Our target is a GyrI-like domain-containing protein from Actinomycetes, possibly just one domain of it. The site we care about combines hydrophobic side chains from helices and strands with loops rich in prolines and charged residues.

Here is the target sequence: MTDGESGESGEFGEPGESGESGVEPVIVERGEQLYAFVHGSVRMDAFGVLADRLGELIGWLTAHGVAFAGAPFFRFNTVDLAGESDVEAGIPVVSRPEPEGDIRIGSLPSGRYATVVFTGHPDRLSGVAAALREWAAGEGLEWDMTETGGVERWGCRLESYRTDPRVEPDPEKWEIELAFRLAD

And here is our starting design, a 69-residue minibinder: MSDEALFVLAAVLLFSWVRQGMTPAEIADRLAELIAAETNPDRRAVLEEIYQWYDDNYDELAARERARR

Computed backbone of the complex, before any changes:
Amino acid sequence: MTDGESGESGEFGEPGESGESGVEPVIVERGEQLYAFVHGSVRMDAFGVLADRLGELIGWLTAHGVAFAGAPFFRFNTVDLAGESDVEAGIPVVSRPEPEGDIRIGSLPSGRYATVVFTGHPDRLSGVAAALREWAAGEGLEWDMTETGGVERWGCRLESYRTDPRVEPDPEKWEIELAFRLAD
Amino acid sequence: MSDEALFVLAAVLLFSWVRQGMTPAEIADRLAELIAAETNPDRRAVLEEIYQWYDDNYDELAARERARR
Repeated sequence: MTDGESGESGEFGEPGESGESGVEPVIVERGEQLYAFVHGSVRMDAFGVLADRLGELIGWLTAHGVAFAGAPFFRFNTVDLAGESDVEAGIPVVSRPEPEGDIRIGSLPSGRYATVVFTGHPDRLSGVAAALREWAAGEGLEWDMTETGGVERWGCRLESYRTDPRVEPDPEKWEIELAFRLAD
Repeated sequence: MSDEALFVLAAVLLFSWVRQGMTPAEIADRLAELIAAETNPDRRAVLEEIYQWYDDNYDELAARERARR
């Protein structure tokens, strides 16, 4: 008998394991990550406002030789389903550019993140996020988040879009990562 | 413009519009507006390629949208 390297080693989708794709959550330790971003206060039905502004930032980064370090993402600083949420549309970068006073560079905090990769249309993300939160509660985990008056304030809550839509424009096939920072 | 920058442009535009619930017809209309105004040929080519996919798949996308409503 093999000692669990067959299906037994993947037993039951243990939390903290990396490398499994799909909807099984894992805890990932992440280092600090520089990113460039545009920032807005948007209703959950108005993300396009951020996209229009990000195009100019991408042009600037490219003109100044700044290399990208990963997939683009939305970072939710606050979540307010009844009103406007404080959202960043960002792109990880390899290095901080030499001083140009007009761009926004931030840092994604290091720490533990509860992470899940989902394939499918973004309209299902609220359910995916709810399932991730249920999973974390069952594991006794606490979020880097505070809630006041129906508004959640997150240390770092990310939706990262891993699929290149020039190659796969069909949103039913998109691979999206949720990564929500846990309390220290 | 680098290939990675064009990927990021396409990703942020498409993901944000789909994320906020724009219909395929609304997305195609928005792409047409951006194409008409875009002066950078690399950026315009990316927008045109995505627009072409929406146009090529119009009937299927419209059927999906009716089923979702």

The binder lays its first helix along the site, with support from its third. Each candidate makes one mutation in the binder and is compared with the best design so far. Every structure and outcome here is a prediction, with no measured affinity behind it.

## Valine 46 to glutamine

We begin with valine 46 to glutamine, which ranks about the same as the start. In the third helix, valine rests against the target's Arg166, while glutamine finds no lasting partner. Losing that contact seems to cost little here, but with nothing gained, valine stays.

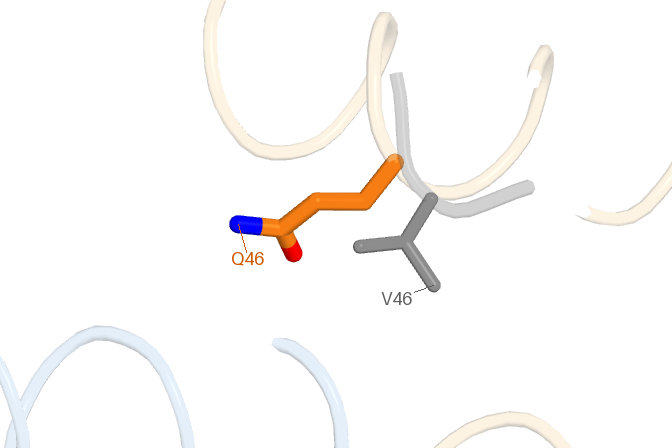
Valine 46 to glutamine, with the old side chain gray and the new one orange; target residues, blue in other close-ups, are too distant to appear. The close-ups each come from a single predicted structure, whose polar contacts are dashed; the discussion ignores those that don't recur across predictions.

## Arginine 19 to lysine

Arginine 19 to lysine leaves predicted binding essentially unchanged. From the first helix, either side chain touches the target's Phe47 and forms a salt bridge with its Glu159, though lysine trades the target's Leu125 for Phe74. The shared positive charge may be what matters. We keep arginine.

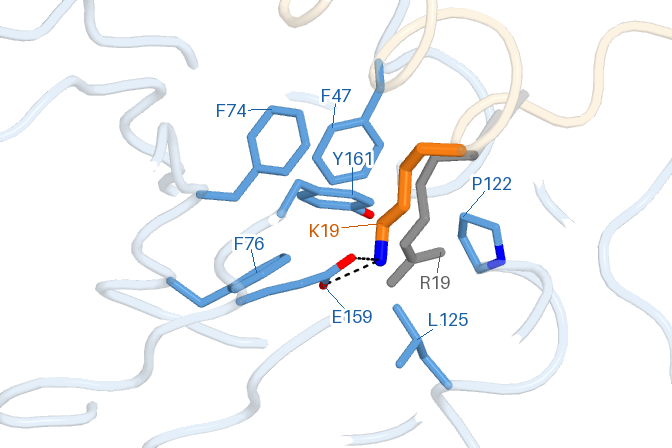
Arginine 19 to lysine, among the target's Phe47, Phe74, Leu125 and Glu159.

## Alanine 5 to leucine

With alanine 5 to leucine, the ranking hardly moves. Near the start of the first helix, alanine meets the target's Phe68, whereas leucine reaches its Ile58 and Leu61. This looks like an even exchange of hydrophobic contacts, and alanine remains.

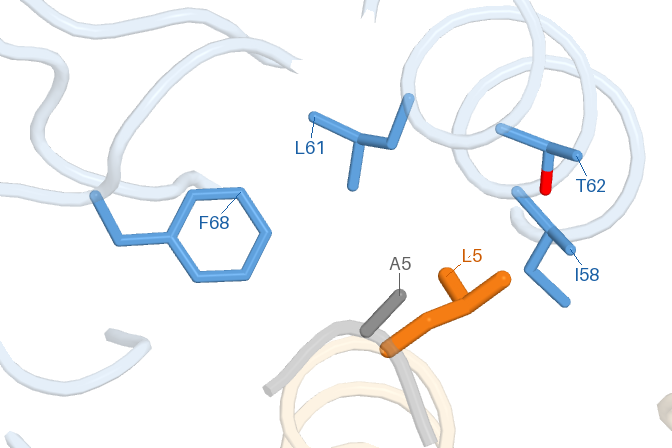
Alanine 5 to leucine, beside the target's Ile58, Leu61 and Phe68.

## Serine 16 to glutamine

Serine 16 to glutamine is predicted to bind worse. Serine, in the first helix, sits against the target's Phe47. Glutamine also reaches the target's Ala51 and Phe74, but the binder's nearby Arg19 and Gln20 lose some packing. Perhaps the longer side chain crowds its neighbours.

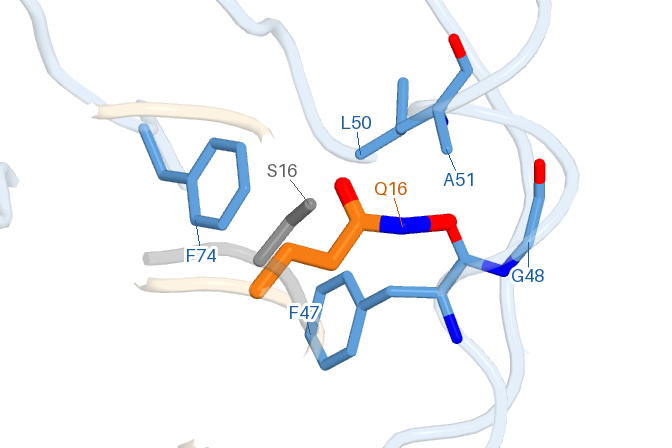
Serine 16 to glutamine, near the target's Phe47, Ala51 and Phe74.

## Phenylalanine 15 to glutamine

Next door, phenylalanine 15 to glutamine is expected to reduce affinity. The ring nestles among the target's Tyr161, Pro165 and Trp174. Glutamine gives up the proline contact and hydrogen bonds to the target's backbone at Thr163, probably poor compensation for a large nonpolar face in aromatic surroundings.

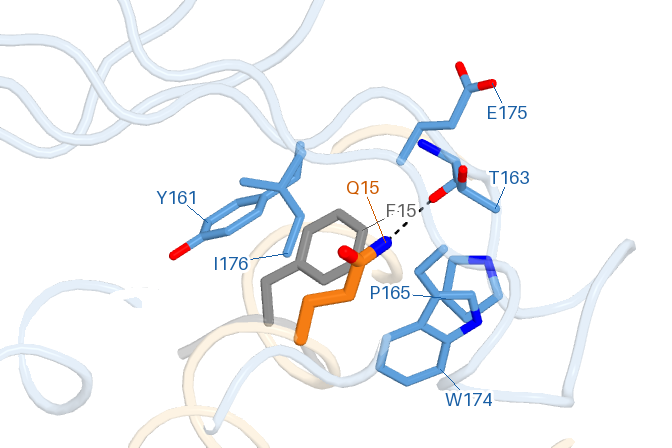
Phenylalanine 15 to glutamine, with the target's Tyr161, Thr163, Pro165 and Trp174.

## Phenylalanine 7 to tyrosine

Phenylalanine 7 to tyrosine is predicted to bind more tightly, and we carry it forward. Either ring reaches from the first helix to the target's Pro72, Asp164 and Pro165, and the binder's Ala5 now meets the target's Thr62. A hydroxyl may suit this partly polar patch, but the ring's own contacts don't explain the gain.

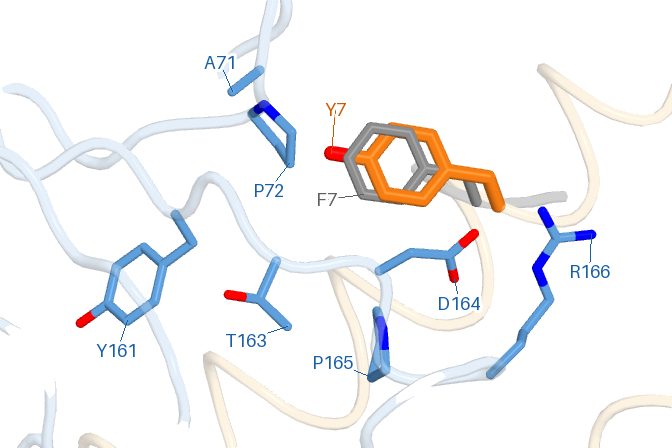
Phenylalanine 7 to tyrosine, beside the target's Pro72, Asp164 and Pro165.

## Glutamine 20 to aspartate

Glutamine 20 to aspartate ranks worse than the best design so far. At the end of the first helix, glutamine hydrogen bonds to the target's backbone at Phe47 and Gly48, and aspartate adds a bond to Ala46. However, it brings negative charge beside the target's Asp45, and the binder's Arg30 loses its salt bridge to the target's Asp52. Either could outweigh the added bond.

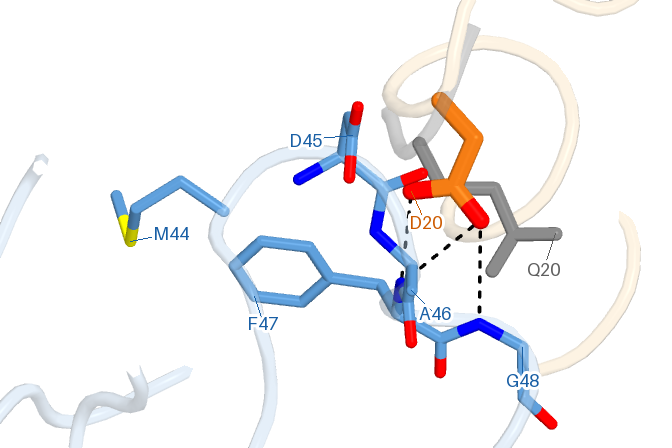
Glutamine 20 to aspartate, alongside the target's Asp45, Ala46, Phe47 and Gly48.

## Arginine 64 to tyrosine

Arginine 64 to tyrosine is expected neither to help nor to hurt. In the third helix, arginine forms a salt bridge with the target's Asp170. Tyrosine instead lies along the target's Pro169, Asp170 and Pro171, apparently a fair trade in this design. Arginine stays.

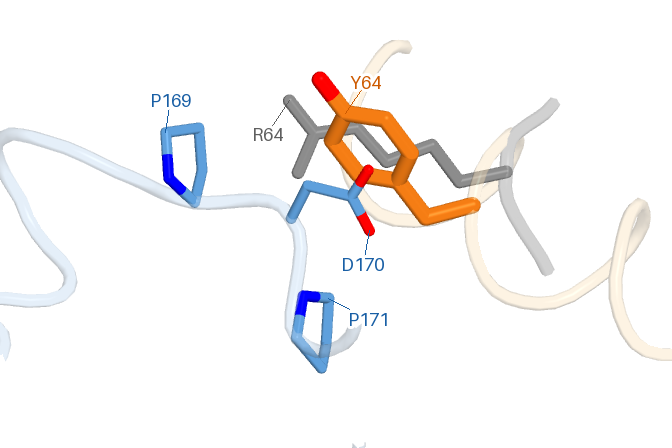
Arginine 64 to tyrosine, by the target's Pro169, Asp170 and Pro171.

## Methionine 1 to proline

At the binder's tip, methionine 1 to proline is predicted to bind more weakly. Neither residue stays in touch with the target. Contacts shift elsewhere, with the binder's Leu14 leaving the target's Trp174, but they offer no direct explanation.

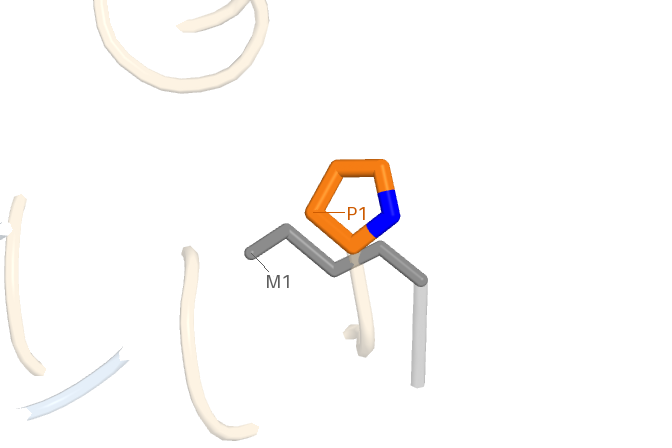
Methionine 1 to proline, with no target residue near enough to show.

## Serine 16 to aspartate

Serine 16 to aspartate ranks far worse. Aspartate keeps serine's contact with the target's Phe47, adds its Ala51, and hydrogen bonds to its backbone at Gly48. Like glutamine, it may be too big for the spot, and placing a charge against nonpolar groups could deepen the penalty.

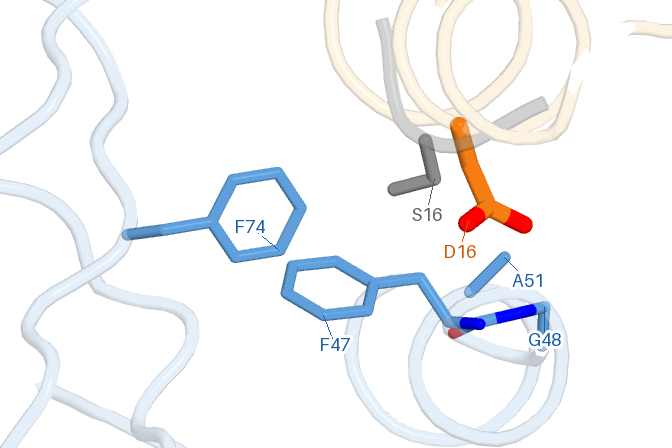
Serine 16 to aspartate, near the target's Phe47, Gly48 and Ala51.

## Arginine 64 to lysine

Arginine 64 to lysine is expected to hurt. Both form the salt bridge with the target's Asp170, so the contacts leave this unexplained. Arginine's broader charged group may offer better hydrogen bonding geometry.

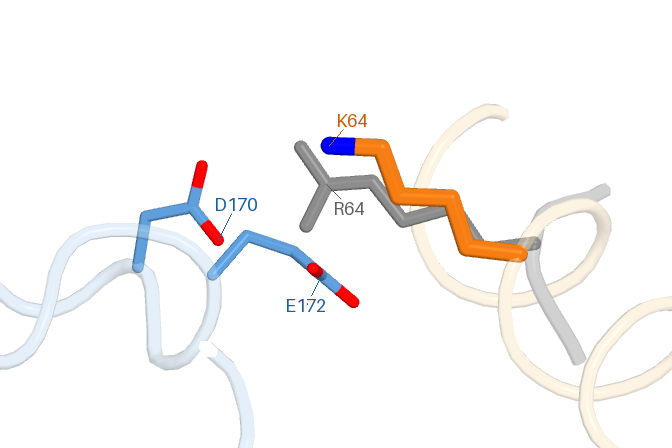
Arginine 64 to lysine, with the target's Asp170 and Glu172.

## Leucine 9 to valine

Changing leucine 9 to valine weakens predicted binding. In the first helix, leucine only grazes the target's Ile58, and valine sits more fully against it. Yet the binder's Tyr7, Leu14 and Phe15 all lose some packing. Valine branches close to the backbone, which may unsettle the helix.

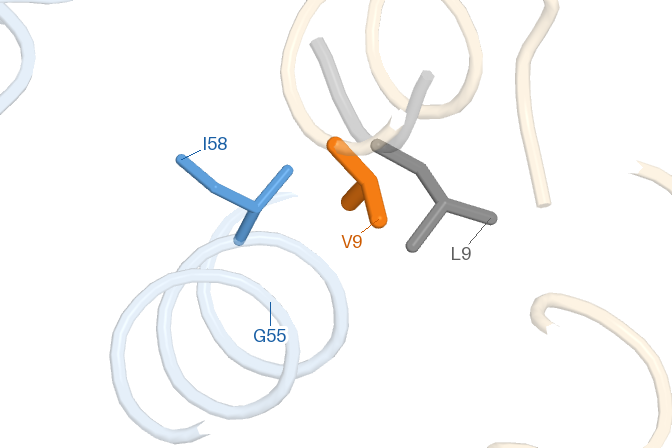
Leucine 9 to valine, beside the target's Gly55 and Ile58.

## Valine 46 to threonine

Our candidate with valine 46 to threonine ranks worse. Threonine loses valine's contact with the target's Arg166, but so did glutamine, without penalty, in the starting design. That loss alone is therefore an unlikely explanation, and the cause remains unclear.

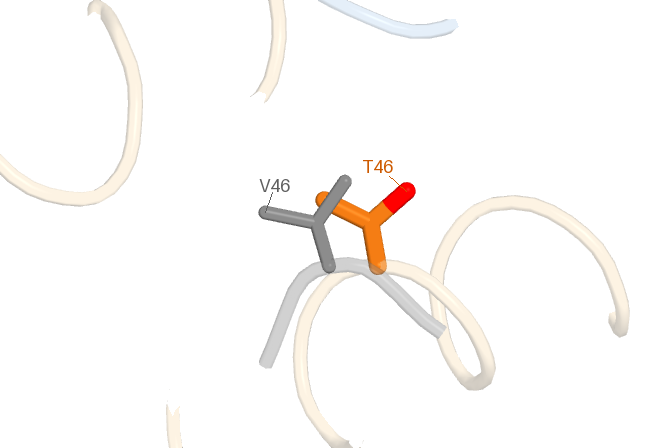
Valine 46 to threonine, with no target residue close enough to draw.

## Alanine 11 to leucine

Alanine 11 to leucine is expected to reduce affinity sharply. Midway along the first helix, alanine tucks against the target's Pro165. Leucine also reaches the target's Pro72, but the binder's Tyr7 slips off Pro165 and its Arg30 loses the salt bridge to the target's Asp52. There is probably room here only for something small.

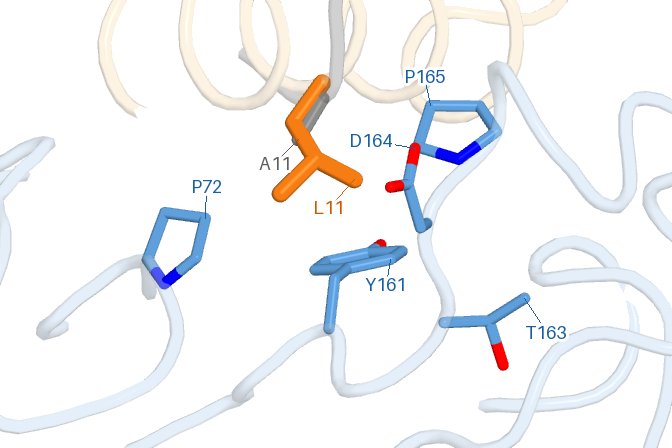
Alanine 11 to leucine, among the target's Pro72, Tyr161 and Pro165.

## Alanine 10 to tryptophan

One position back, alanine 10 to tryptophan is predicted to bind far worse. Alanine lies against the target's Arg166, while tryptophan merely brushes its Pro165. The bulky ring seems unable to find a useful fit beside this loop.

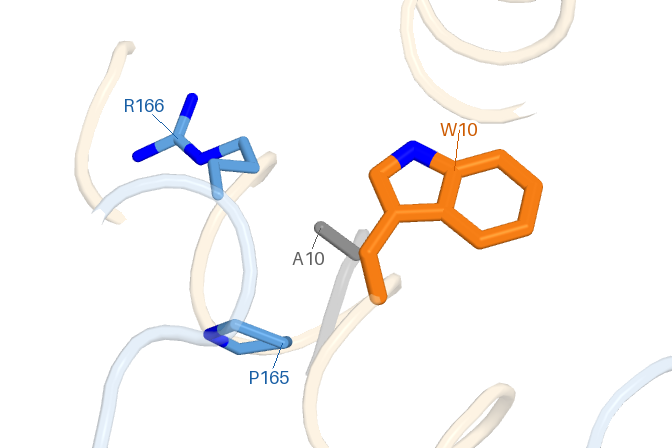
Alanine 10 to tryptophan, by the target's Pro165 and Arg166.

## Leucine 6 to tryptophan

A helical turn earlier, leucine 6 to tryptophan ranks worse. Leucine makes glancing contact with the target's Arg166, and tryptophan holds on to nothing. That arginine also loses its salt bridge with the binder's Asp3 and its contact with the binder's Ala10, suggesting that the ring disturbs the local fit.

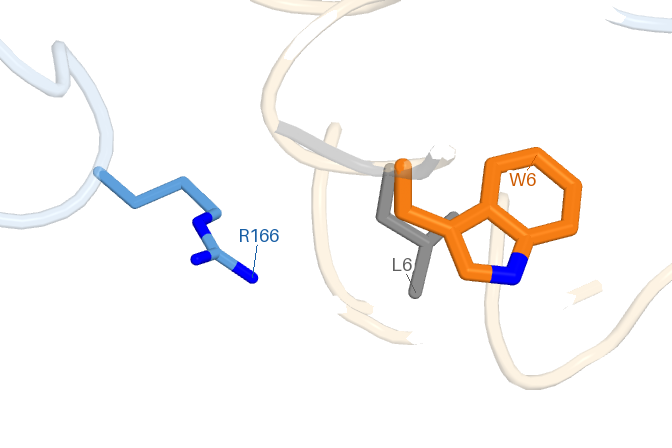
Leucine 6 to tryptophan, near the target's Arg166.

## Valine 8 to leucine

Valine 8 to leucine is expected to enhance affinity, and it joins Tyr7 in the best design so far. This first-helix position keeps the target's Phe68 and Ile91 and exchanges its Ile58 for Pro72. Meanwhile, the binder's Leu9 and Val12 settle against that isoleucine. Leucine, longer and more at home in a helix, plausibly seats this face better on the hydrophobic patch.

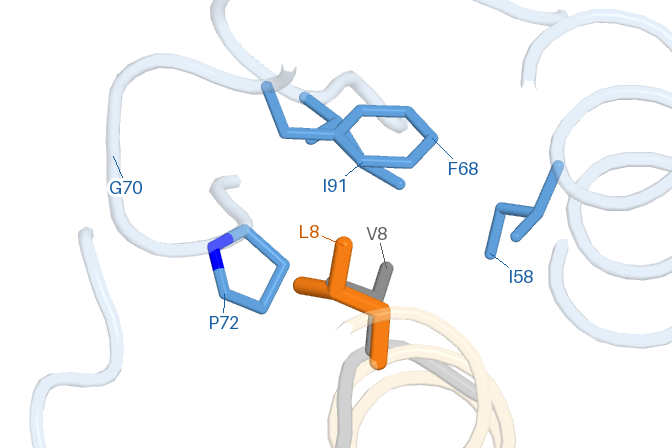
Valine 8 to leucine, among the target's Ile58, Phe68, Pro72 and Ile91.

## Arginine 64 to tyrosine, revisited

With the binder's Leu8 in place, arginine 64 to tyrosine ranks far worse. As before, the salt bridge to the target's Asp170 gives way to packing along its Pro169, Asp170 and Pro171. This time, the binder's Ala11 leaves the target's Pro165, and the binder's Val12 leaves the target's Ile58. The mutation may disturb the fit that leucine brought, so a neutral result need not transfer between designs.

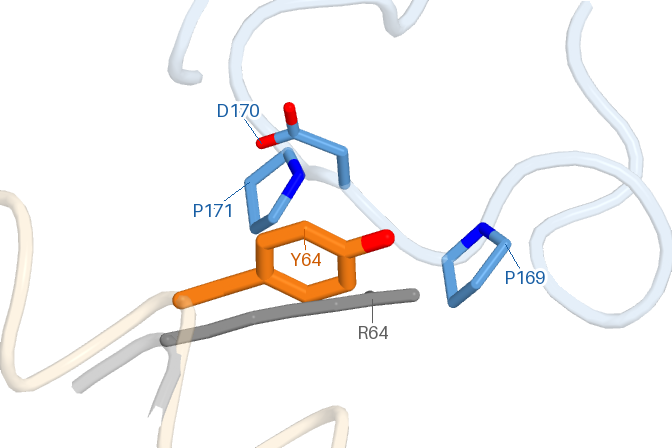
Arginine 64 to tyrosine, alongside the target's Pro169, Asp170 and Pro171.

## What we take away

The best design overall carries phenylalanine 7 to tyrosine and valine 8 to leucine. It ranks far better than the start, and its interface is modelled with confidence.

Here is its sequence: MSDEALYLLAAVLLFSWVRQGMTPAEIADRLAELIAAETNPDRRAVLEEIYQWYDDNYDELAARERARR

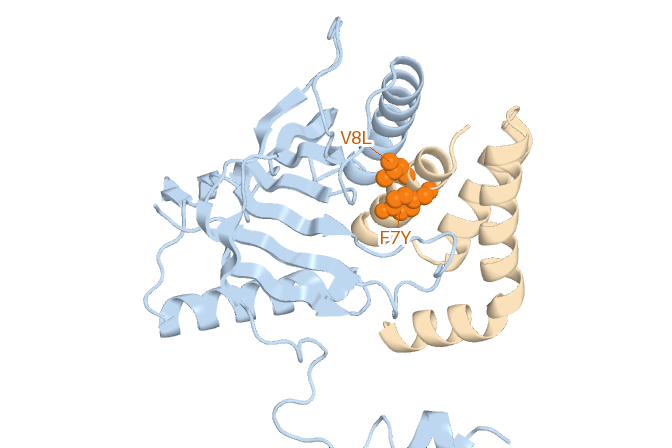
The final complex, with the target pale blue, the binder pale orange, and the side chains that differ from the start as orange spheres.

So what does this target want? The predictions favor a first helix with a closely fitted hydrophobic face. That means the binder's Leu8 against the target's Phe68, Pro72 and Ile91, the binder's Tyr7 on the target's Asp164 and Pro165, and the binder's Phe15 by the target's Tyr161 and Trp174. Leucine is preferred to valine at binder position 9. The binder's Val12, Leu14 and Val18 complete this face, though no candidate varies them.

Between those larger side chains, the predictions favor keeping the binder's Ala10, Ala11 and Ser16 small. Around them, they favor neutral Gln20 and the retention of complementary charges: arginine or lysine at binder position 19 for the target's Glu159, and arginine at 64 for its Asp170.

They argue against tryptophan at binder positions 6 and 10, added bulk at 11, aspartate at 16 or 20, and glutamine at 15 or 16. For less clear reasons, they also disfavor proline at 1 and threonine at 46. Above all, they favor a side chain that fits its space and leaves its neighbours seated over one that simply touches more of the target.